A nanobody against choline binding protein F

Our target is choline binding protein F from Streptococcus, and the sequence we work with may be just one domain of it.

Here is the target: MKTGWQYLGNKWYYLRSSGAMATGWYQDGSTWYYLNTSNGAMTTGWFQVNGKWYYAYSSGALAVNTTVDGYYVNYNGEWVR

And here is our starting binder, a nanobody of 125 residues: QVQLVETGGGLVQTGGSLRLSCKASGRTSDIATLGWFRQAPGKERDFVAKILVNGDSTTYADSVKGRFTISRDNASNMVYLLMNNLKPEDTAVYYCAARAFTSRSGNSYTLEYYWGQGTQVTVSS

Predicted complex (target, then binder):
């Protein structure tokens, strides 16, 4: 049974200890990731969840309390200014 | 997937005023920034003013500070440029611009520029 981060078809996925694929927000240590709710693929770049915009680095790590492309994302990763 | 249409250009005397309007349509909920650029004959397109849709923070080129005011009306998807104390060097085609989230692949987005067709402003001596 495979668990943890998996690279398949040029996309990253996370399998929980049960073997179930994670979807949505996932925290690995102090770092947040967003896994596509339809297929589990790790998100990179700008993305929208429930009307709010976020940025994930190429590693998948959520940008927080920083400026990306001239836009500030807060401690929750939300674009606010 | 954002369309921009400018109006309000024309001929005005030095020291005069003009208000440009721009209507945004299409995927307007994906817009992050609205703004104005201008291009005089033989010159490159230059930044004039921008406004962030979150919080309405504004930025101006040094050459227009204190004379031009950018504003927007979220309900009507309009952005405005009020131009006061116009000078001959303000003569240009003025372009409305949007920087908007544009889908690349799956749920991944990039920020891209969208442009209107432009409106001529001519300031006579």
């Amino acid at each position: 049974m495979k668990t943890g981060w998996q690279y398949l078809g040029n996309k990253w996925y996370y399998l929980r200890s049960s073997g179930a694929m994670a979807t949505g927000w996932y925290q690995d240590g102090s770092t947040w990731y967003y896994l596509n709710t339809s297929n589990g693929a790790m998100t990179t770049g700008w993305f929208q969840v429930n009307g709010k915009w976020y940025y994930a680095y190429s590693s998948g790590a959520l940008a927080v309390n920083t400026t990306v492309d001239g836009y500030y994302v807060n401690y929750n990763g939300e674009w606010v200014r | 997937q954002v369309q921009l249409v400018e109006t309000g250009g024309g001929l005005v005397q030095t020291g005069g005023s003009l208000r440009l309007s721009c209507k945004a349509s299409g995927r307007t909920s994906d817009i992050a920034t609205l703004g104005w650029f201008r291009q005089a004959p033989g010159k490159e397109r230059d930044f004039v003013a921008k406004i962030l849709v979150n919080g309405d923070s504004t930025t101006y080129a040094d050459s227009v500070k204190g004379r031009f005011t950018i504003s927007r009306d979220n309900a009507s998807n309009m952005v405005y440029l009020l131009m006061n104390n116009l000078k001959p060097e303000d003569t240009a085609v003025y372009y409305c611009a949007a920087r908007a989230f544009t889908s690349r692949s799956g749920n991944s987005y990039t920020l891209e520029y969208y442009w209107g067709q432009g409106t001529q402003v001519t300031v006579s001596s």

The site is rich in aromatic side chains. The target's strands contribute Tyr34, Trp46, Phe47, Trp53 and Tyr71, and its loops add Asn36, Thr43, Thr44, Gly45, Asp69, Gly70, Trp79, Val80 and Arg81. Facing them are the nanobody's variable loops, CDR1, CDR2 and CDR3. We number straight along each chain, without an antibody numbering scheme.

Every structure and outcome here comes from a prediction of the interface, and no affinity has been measured. A script chooses the substitutions, and each candidate is built on the running best and compared with it. To begin with, that is the starting design.

Candidate 1. In the A32I and N54M variant, the binder's predicted hold on the target is far weaker. In the starting design, Ala32 of CDR1 nestles against the target's Tyr71 and Trp79, while Asn54 of CDR2 leans on Trp79 and hydrogen bonds to its backbone. The variant cannot be placed with confidence, so we have no new contacts to read. A branched isoleucine may be too bulky where alanine fits, but with both positions changing, we cannot assign the loss to either.

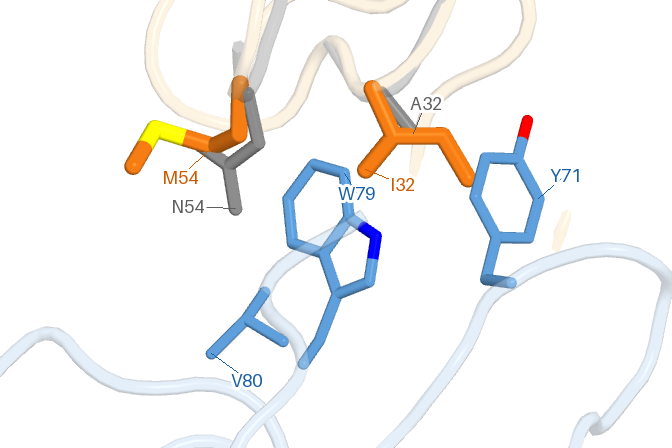
A32I and N54M, laid onto the earlier design's pose near the target's Tyr71, Trp79 and Val80, with old side chains gray, new ones orange and target residues blue. Only one of the repeated predictions is pictured each time, with dashes for its possible hydrogen bonds; some don't hold up in repeat predictions, and the text doesn't count them.

Candidate 2. Following T33I and R99I, the target is expected to be bound far worse than by the running best. The binder's Thr33, in CDR1, hydrogen bonds to the target's Tyr71. Its Arg99, in CDR3, lies against that same tyrosine and hydrogen bonds to the backbone of Asp69. An isoleucine side chain can make neither bond, and no reliable pose emerges. The lost polar groups are a plausible cause, though this pair cannot tell us which matters more.

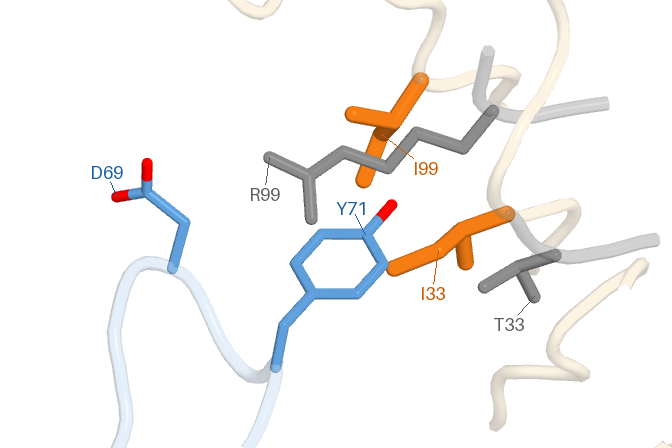
T33I and R99I beside the target's Asp69 and Tyr71.

Candidate 3. As a result of R99Y, predicted affinity decreases. Now we see the binder's position 99 changed alone, and the pose is again uncertain. Tyrosine could in principle rest against the target's Tyr71, but its rigid ring carries a hydroxyl in place of arginine's flexible chain and guanidinium group. I infer that it struggles to combine that packing with a bond to the backbone of Asp69.

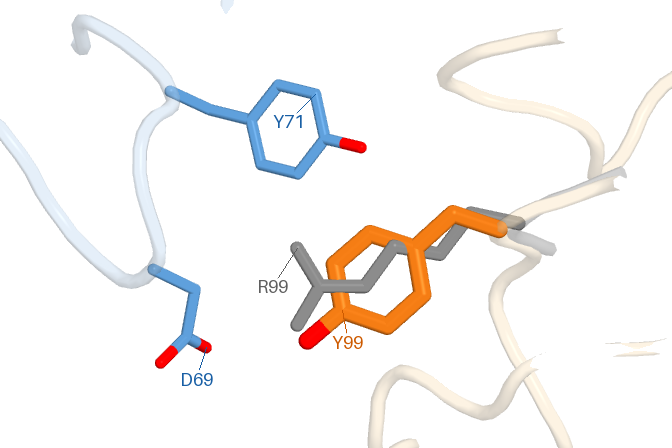
R99Y with the target's Asp69 and Tyr71.

Candidate 4. In the L111D variant, the modelled grip on the target is much weaker. Leu111 of CDR3 sits among the target's Trp46, Asp69 and Tyr71, and with aspartate there, the binder finds no convincing position. The chemistry suggests why. We remove a hydrophobic side chain from between aromatic rings, and we bring a negative charge close to the target's own aspartate.

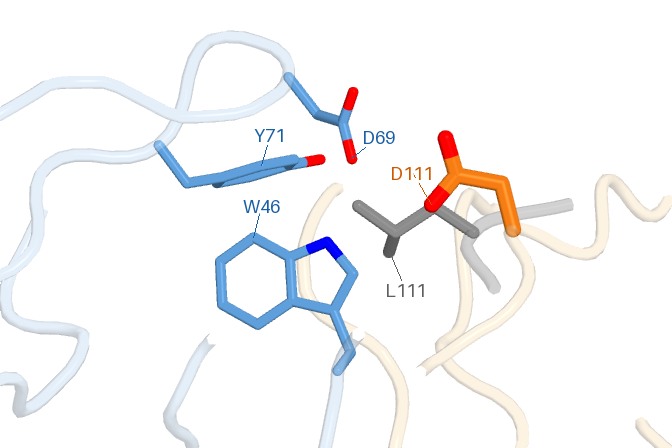
L111D, laid onto the earlier design's pose among the target's Trp46, Asp69 and Tyr71.

Candidate 5. Following Y109K, we expect the target to be bound less well than by the running best. Tyr109 of CDR3 does two jobs: its backbone hydrogen bonds to the backbone of the target's Trp46, and it fits against Trp46 and Trp53. Lysine has the same backbone atoms, yet the predicted arrangement becomes unreliable. That points to the side chain, since a slender, charged lysine probably cannot cover those tryptophans as a flat ring does.

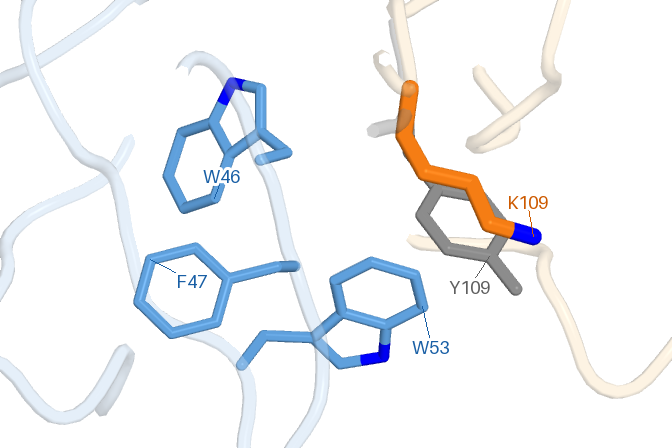
Y109K near the target's Trp46, Phe47 and Trp53.

Candidate 6. As a result of N54D and N107G, computed affinity falls sharply. At the binder's position 54, aspartate puts a negative charge in place of the amide next to the target's Trp79. Asn107, in CDR3, only grazes the target's Tyr34, Asn36, Thr43, Trp46 and Phe47, and glycine removes that side chain while making the loop more flexible. Either change could be costly, and without a trustworthy pose we cannot separate them.

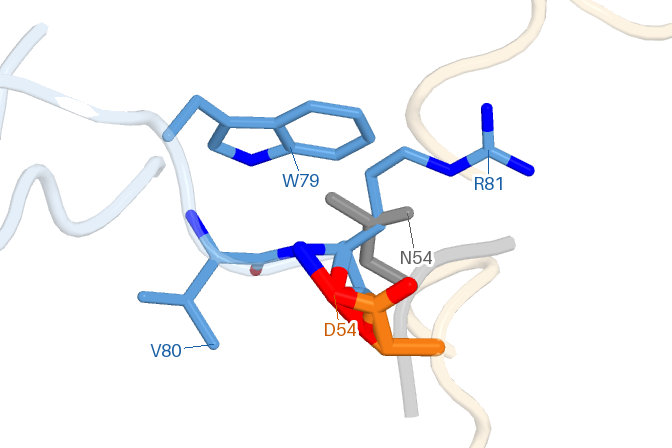
N54D beside the target's Trp79, Val80 and Arg81.

Candidate 7. In the L52P variant, the binder is predicted to hold the target more weakly. Leu52 of CDR2 touches the target's Tyr71 and Arg81, whereas the proline version leaves the placement in doubt. Proline has less reach, lacks a backbone NH and restricts the shape of the chain. It may therefore give up packing and disturb CDR2 at the same time.

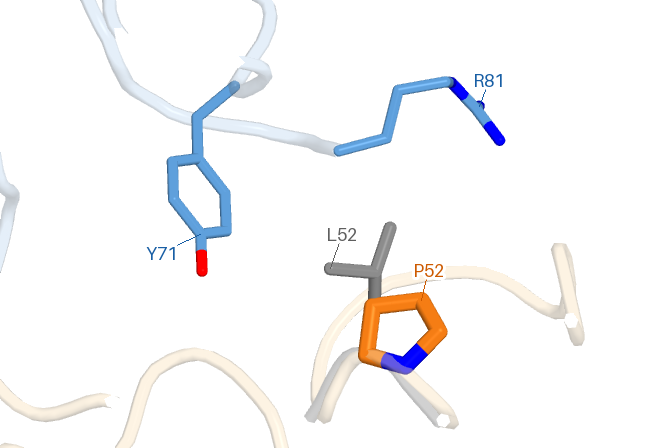
L52P with the target's Tyr71 and Arg81.

Candidate 8. Following F101W and S105K, the target should, by prediction, be bound worse than by the running best. Phe101 of CDR3 is tucked among the target's Trp46, Trp53 and Trp79, while Ser105, in the same loop, has no consistent contact. We get no dependable pose for the variant. Tryptophan keeps the aromatic character but may be too large for the space, although the added lysine could also be responsible.

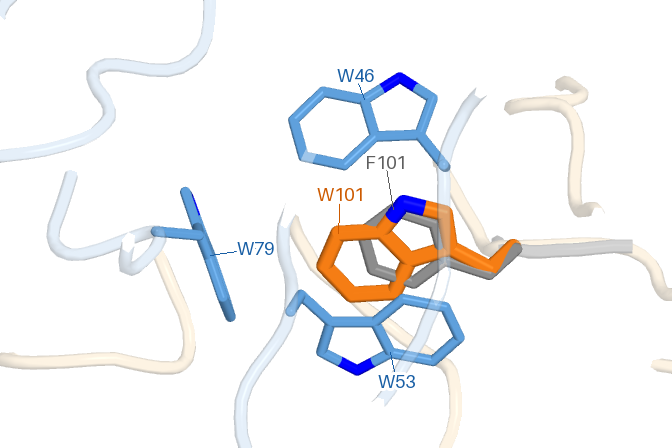
F101W among the target's Trp46, Trp53 and Trp79.

Candidate 9. As a result of V53D and F101M, predicted affinity drops a long way. Be careful with the numbers here: the binder's Val53, in CDR2, rests on the target's Trp79, and the target has its own Trp53. Aspartate puts a charge where valine offered a nonpolar surface, and methionine takes the ring away from the binder's position 101. Both changes plausibly weaken the packing around Trp79, but the complex is too uncertain for us to divide the blame.

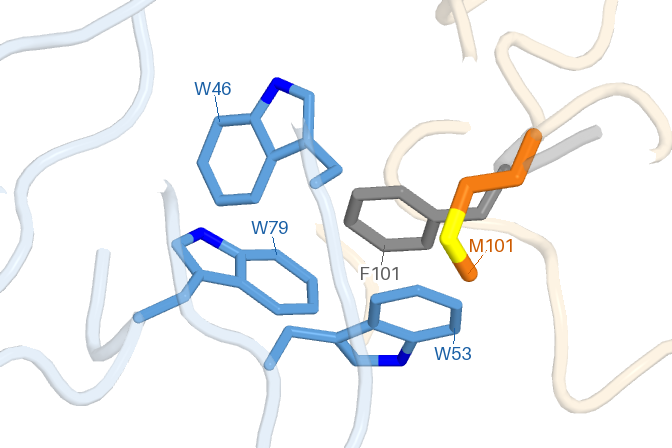
F101M, laid onto the earlier design's pose with the target's Trp46, Trp53 and Trp79.

Candidate 10. In the T33V variant, the computed hold on the target is far weaker. This is an informative comparison, because valine is almost the same shape as threonine, with a methyl in place of the hydroxyl. The binder's Thr33 hydrogen bonds to the target's Tyr71, valine's side chain cannot, and confidence in the pose disappears. The hydroxyl seems to be what matters, which also fits the earlier candidate with isoleucine here.

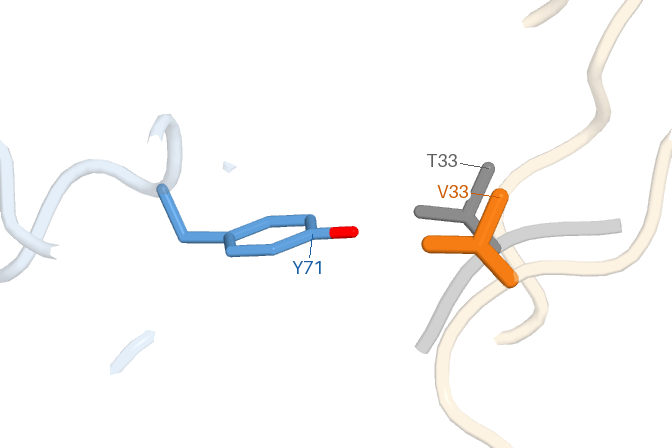
T33V next to the target's Tyr71.

Candidate 11. Following D30N and Y109R, the target is predicted to be bound much more poorly than by the running best. Asp30 of CDR1 only brushes the target's Trp53, whereas the binder's Tyr109 is well seated against Trp46 and Trp53. The variant has no settled placement. Given what lysine does at position 109, I suspect the exchange of a ring for another long, charged side chain, but D30N is not tested separately.

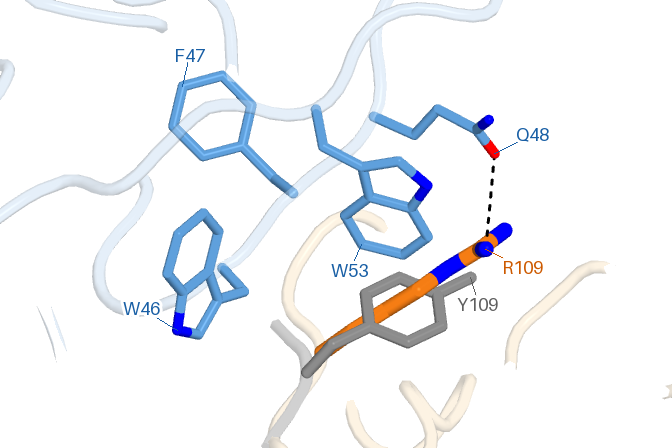
Y109R near the target's Trp46, Phe47, Gln48 and Trp53.

Candidate 12. As a result of F101A, modelled affinity decreases steeply. Here the binder's position 101 changes by itself, and the whole ring is removed. A methyl group is unlikely to span the target's Trp46, Trp53 and Trp79, and no credible pose remains. This is our clearest evidence that Phe101 serves as an anchor.

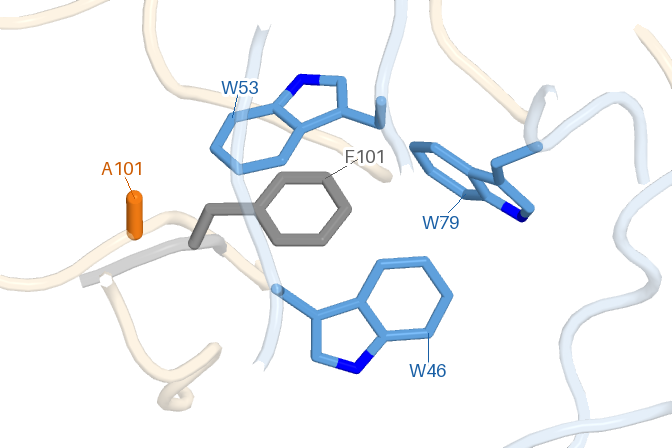
F101A with the target's Trp46, Trp53 and Trp79.

Candidate 13. In the Y109F variant, the binder's predicted hold on the target is essentially unchanged. Phenylalanine keeps the backbone hydrogen bond to the target's Trp46 and lies against Trp46 and Trp53, just as tyrosine does. Set beside lysine and arginine, this suggests that the ring does the work and the hydroxyl is dispensable. With no gain, we keep Tyr109, and the starting design is still the running best.

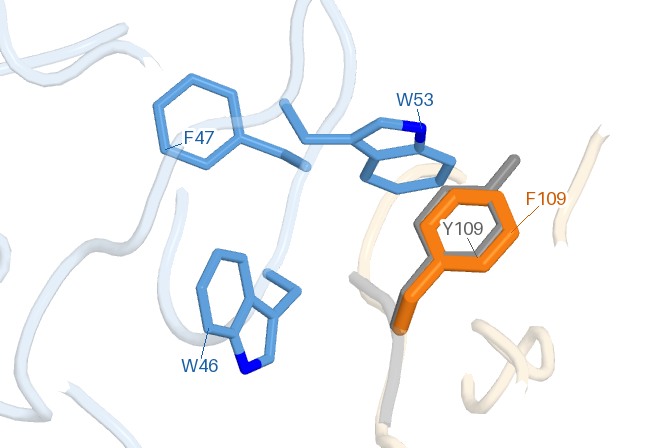
Y109F beside the target's Trp46, Phe47 and Trp53.

Candidate 14. Following V53D and N54L, we predict that the target is bound worse than by the running best. These CDR2 neighbors both touch the target's Trp79 in the starting design, and after the change we cannot locate the binder reliably. Aspartate at the binder's position 53 has now appeared in two losing candidates, consistent with a charge sitting poorly against that ring. Each time it has a partner, however, so the case stays open.

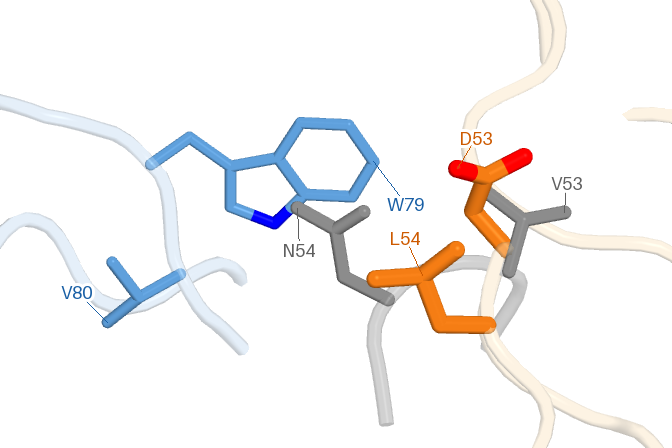
V53D and N54L, laid onto the earlier design's pose near the target's Trp79 and Val80.

Candidate 15. As a result of D30R, predicted affinity increases. The contacts do not explain this. Arginine in CDR1 only skims the target's Trp53, as aspartate did, and the binder's Val53 actually loses its contact with Trp79. A positive charge may suit this aromatic edge better than a negative one, but that is conjecture. We carry D30R forward in the new running best.

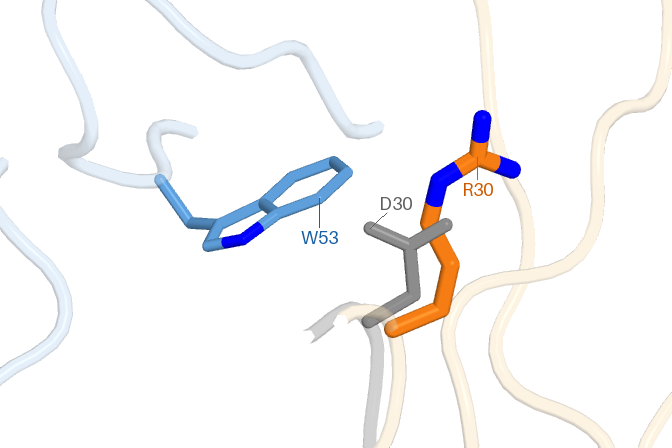
D30R near the target's Trp53.

Candidate 16. In the L52I variant, the modelled hold on the target is stronger. In the running best, the binder's Leu52 touches the target's Arg81, and isoleucine meets Tyr71 instead. Other binder residues settle in too: Arg30 now rests against the target's Trp53, Val53 returns to Trp79, and Asn54 reaches Val80. Isoleucine branches closer to the backbone than leucine, and it may seat CDR2 more snugly while keeping the hydrophobic reach that proline lacks. L52I joins D30R in the running best.

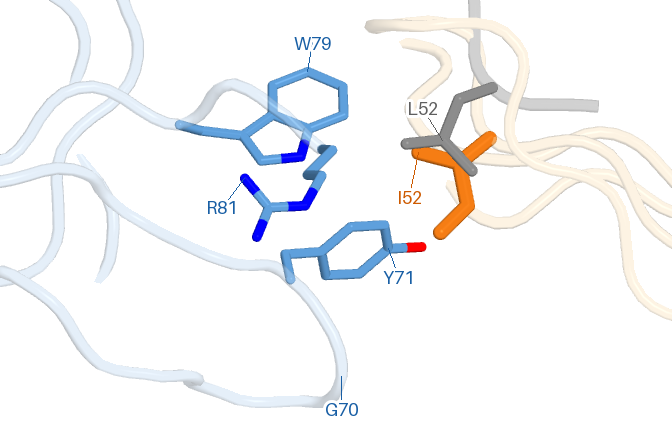
L52I with the target's Gly70, Tyr71, Trp79 and Arg81.

Candidate 17. Following N54K and S103P, the target is expected to be bound better than by the running best. The binder's Lys54 stays against the target's Trp79 and Val80 but gives up asparagine's hydrogen bond to the Trp79 backbone, so that bond appears not to be essential. Position 103, in CDR3, makes no lasting contact as either serine or proline. Further along that loop, Asn107 now presses against the target's Asn36 and Thr43 and hydrogen bonds to Thr43, while Arg30 in CDR1 slips off Trp53. Proline may stiffen CDR3 in a useful shape, but neither substitution can take the credit alone. We keep both.

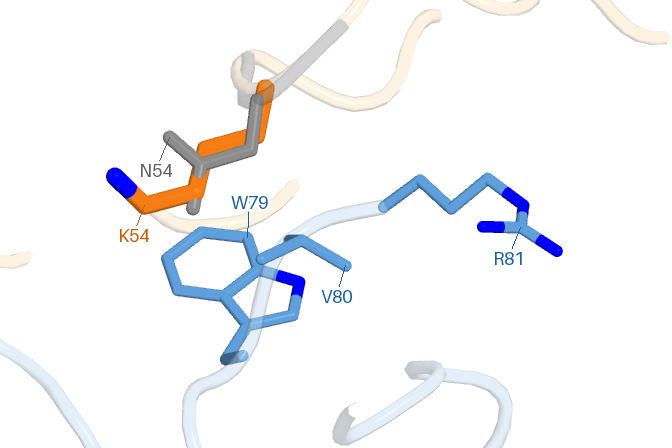
N54K beside the target's Trp79, Val80 and Arg81.

Candidate 18. As a result of K54P, computed affinity decreases greatly. Proline still touches the target's Trp79 and Val80, so the local contacts look much the same. The losses are elsewhere in the binder: Val53 leaves Trp79, and Asn107 no longer sits snugly against Thr43. I infer that proline's constrained backbone reshapes CDR2 and shifts the wider fit. Lys54 stays.

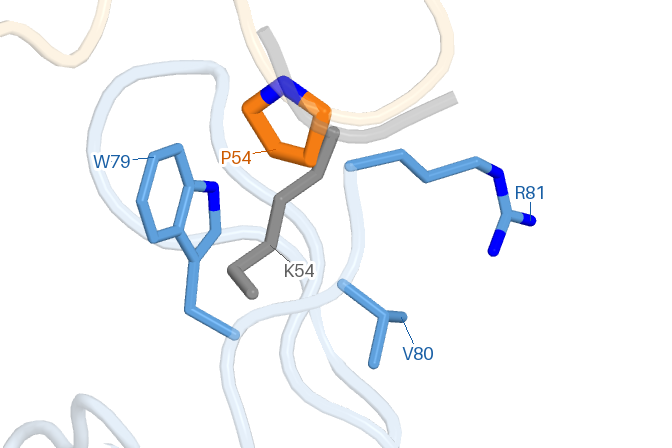
K54P with the target's Trp79, Val80 and Arg81.

The overall best is therefore candidate 17, which carries D30R, L52I, N54K and S103P. It is predicted to bind far better than the starting design, and its interface is modelled with confidence.

Here is its sequence: QVQLVETGGGLVQTGGSLRLSCKASGRTSRIATLGWFRQAPGKERDFVAKIIVKGDSTTYADSVKGRFTISRDNASNMVYLLMNNLKPEDTAVYYCAARAFTPRSGNSYTLEYYWGQGTQVTVSS

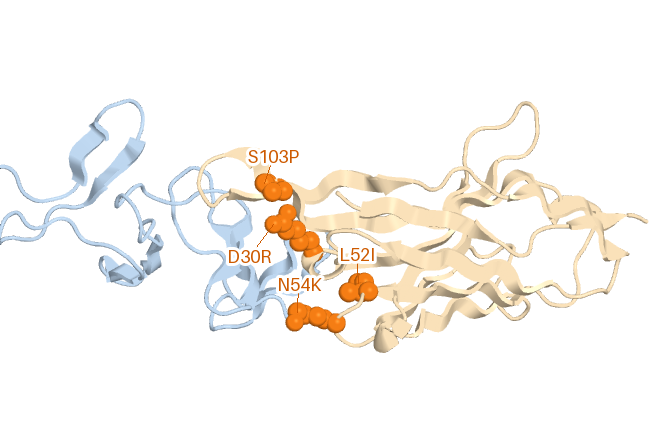
The whole final complex, with the target pale blue, the binder pale orange and the side chains that differ from the start shown as orange spheres.

So what does this target want from a binder? The predictions favor a CDR3 that covers its aromatic residues, with phenylalanine at position 101 among Trp46, Trp53 and Trp79, tyrosine or phenylalanine at 109 against Trp46 and Trp53, and leucine at 111 beside Trp46 and Tyr71. They also favor particular polar partners: the binder's Thr33 for the target's Tyr71, and its Arg99 for the backbone of Asp69. In the best model, the binder's Asn107, Ser108 and Tyr109 add hydrogen bonds to Thr43 and to the backbones of Thr44 and Trp46, respectively.

The predicted gains come from around that core: arginine at binder position 30, isoleucine at 52, and lysine at 54 together with proline at 103. Small, nonpolar Ala32 and Val53 remain against the target's Trp79, although their replacements are tested only in pairs. The predictions argue against removing the ring at 101 or 109, losing the hydroxyl at 33, replacing the arginine at 99, putting a negative charge at 111, or placing proline at 52 or 54 in CDR2.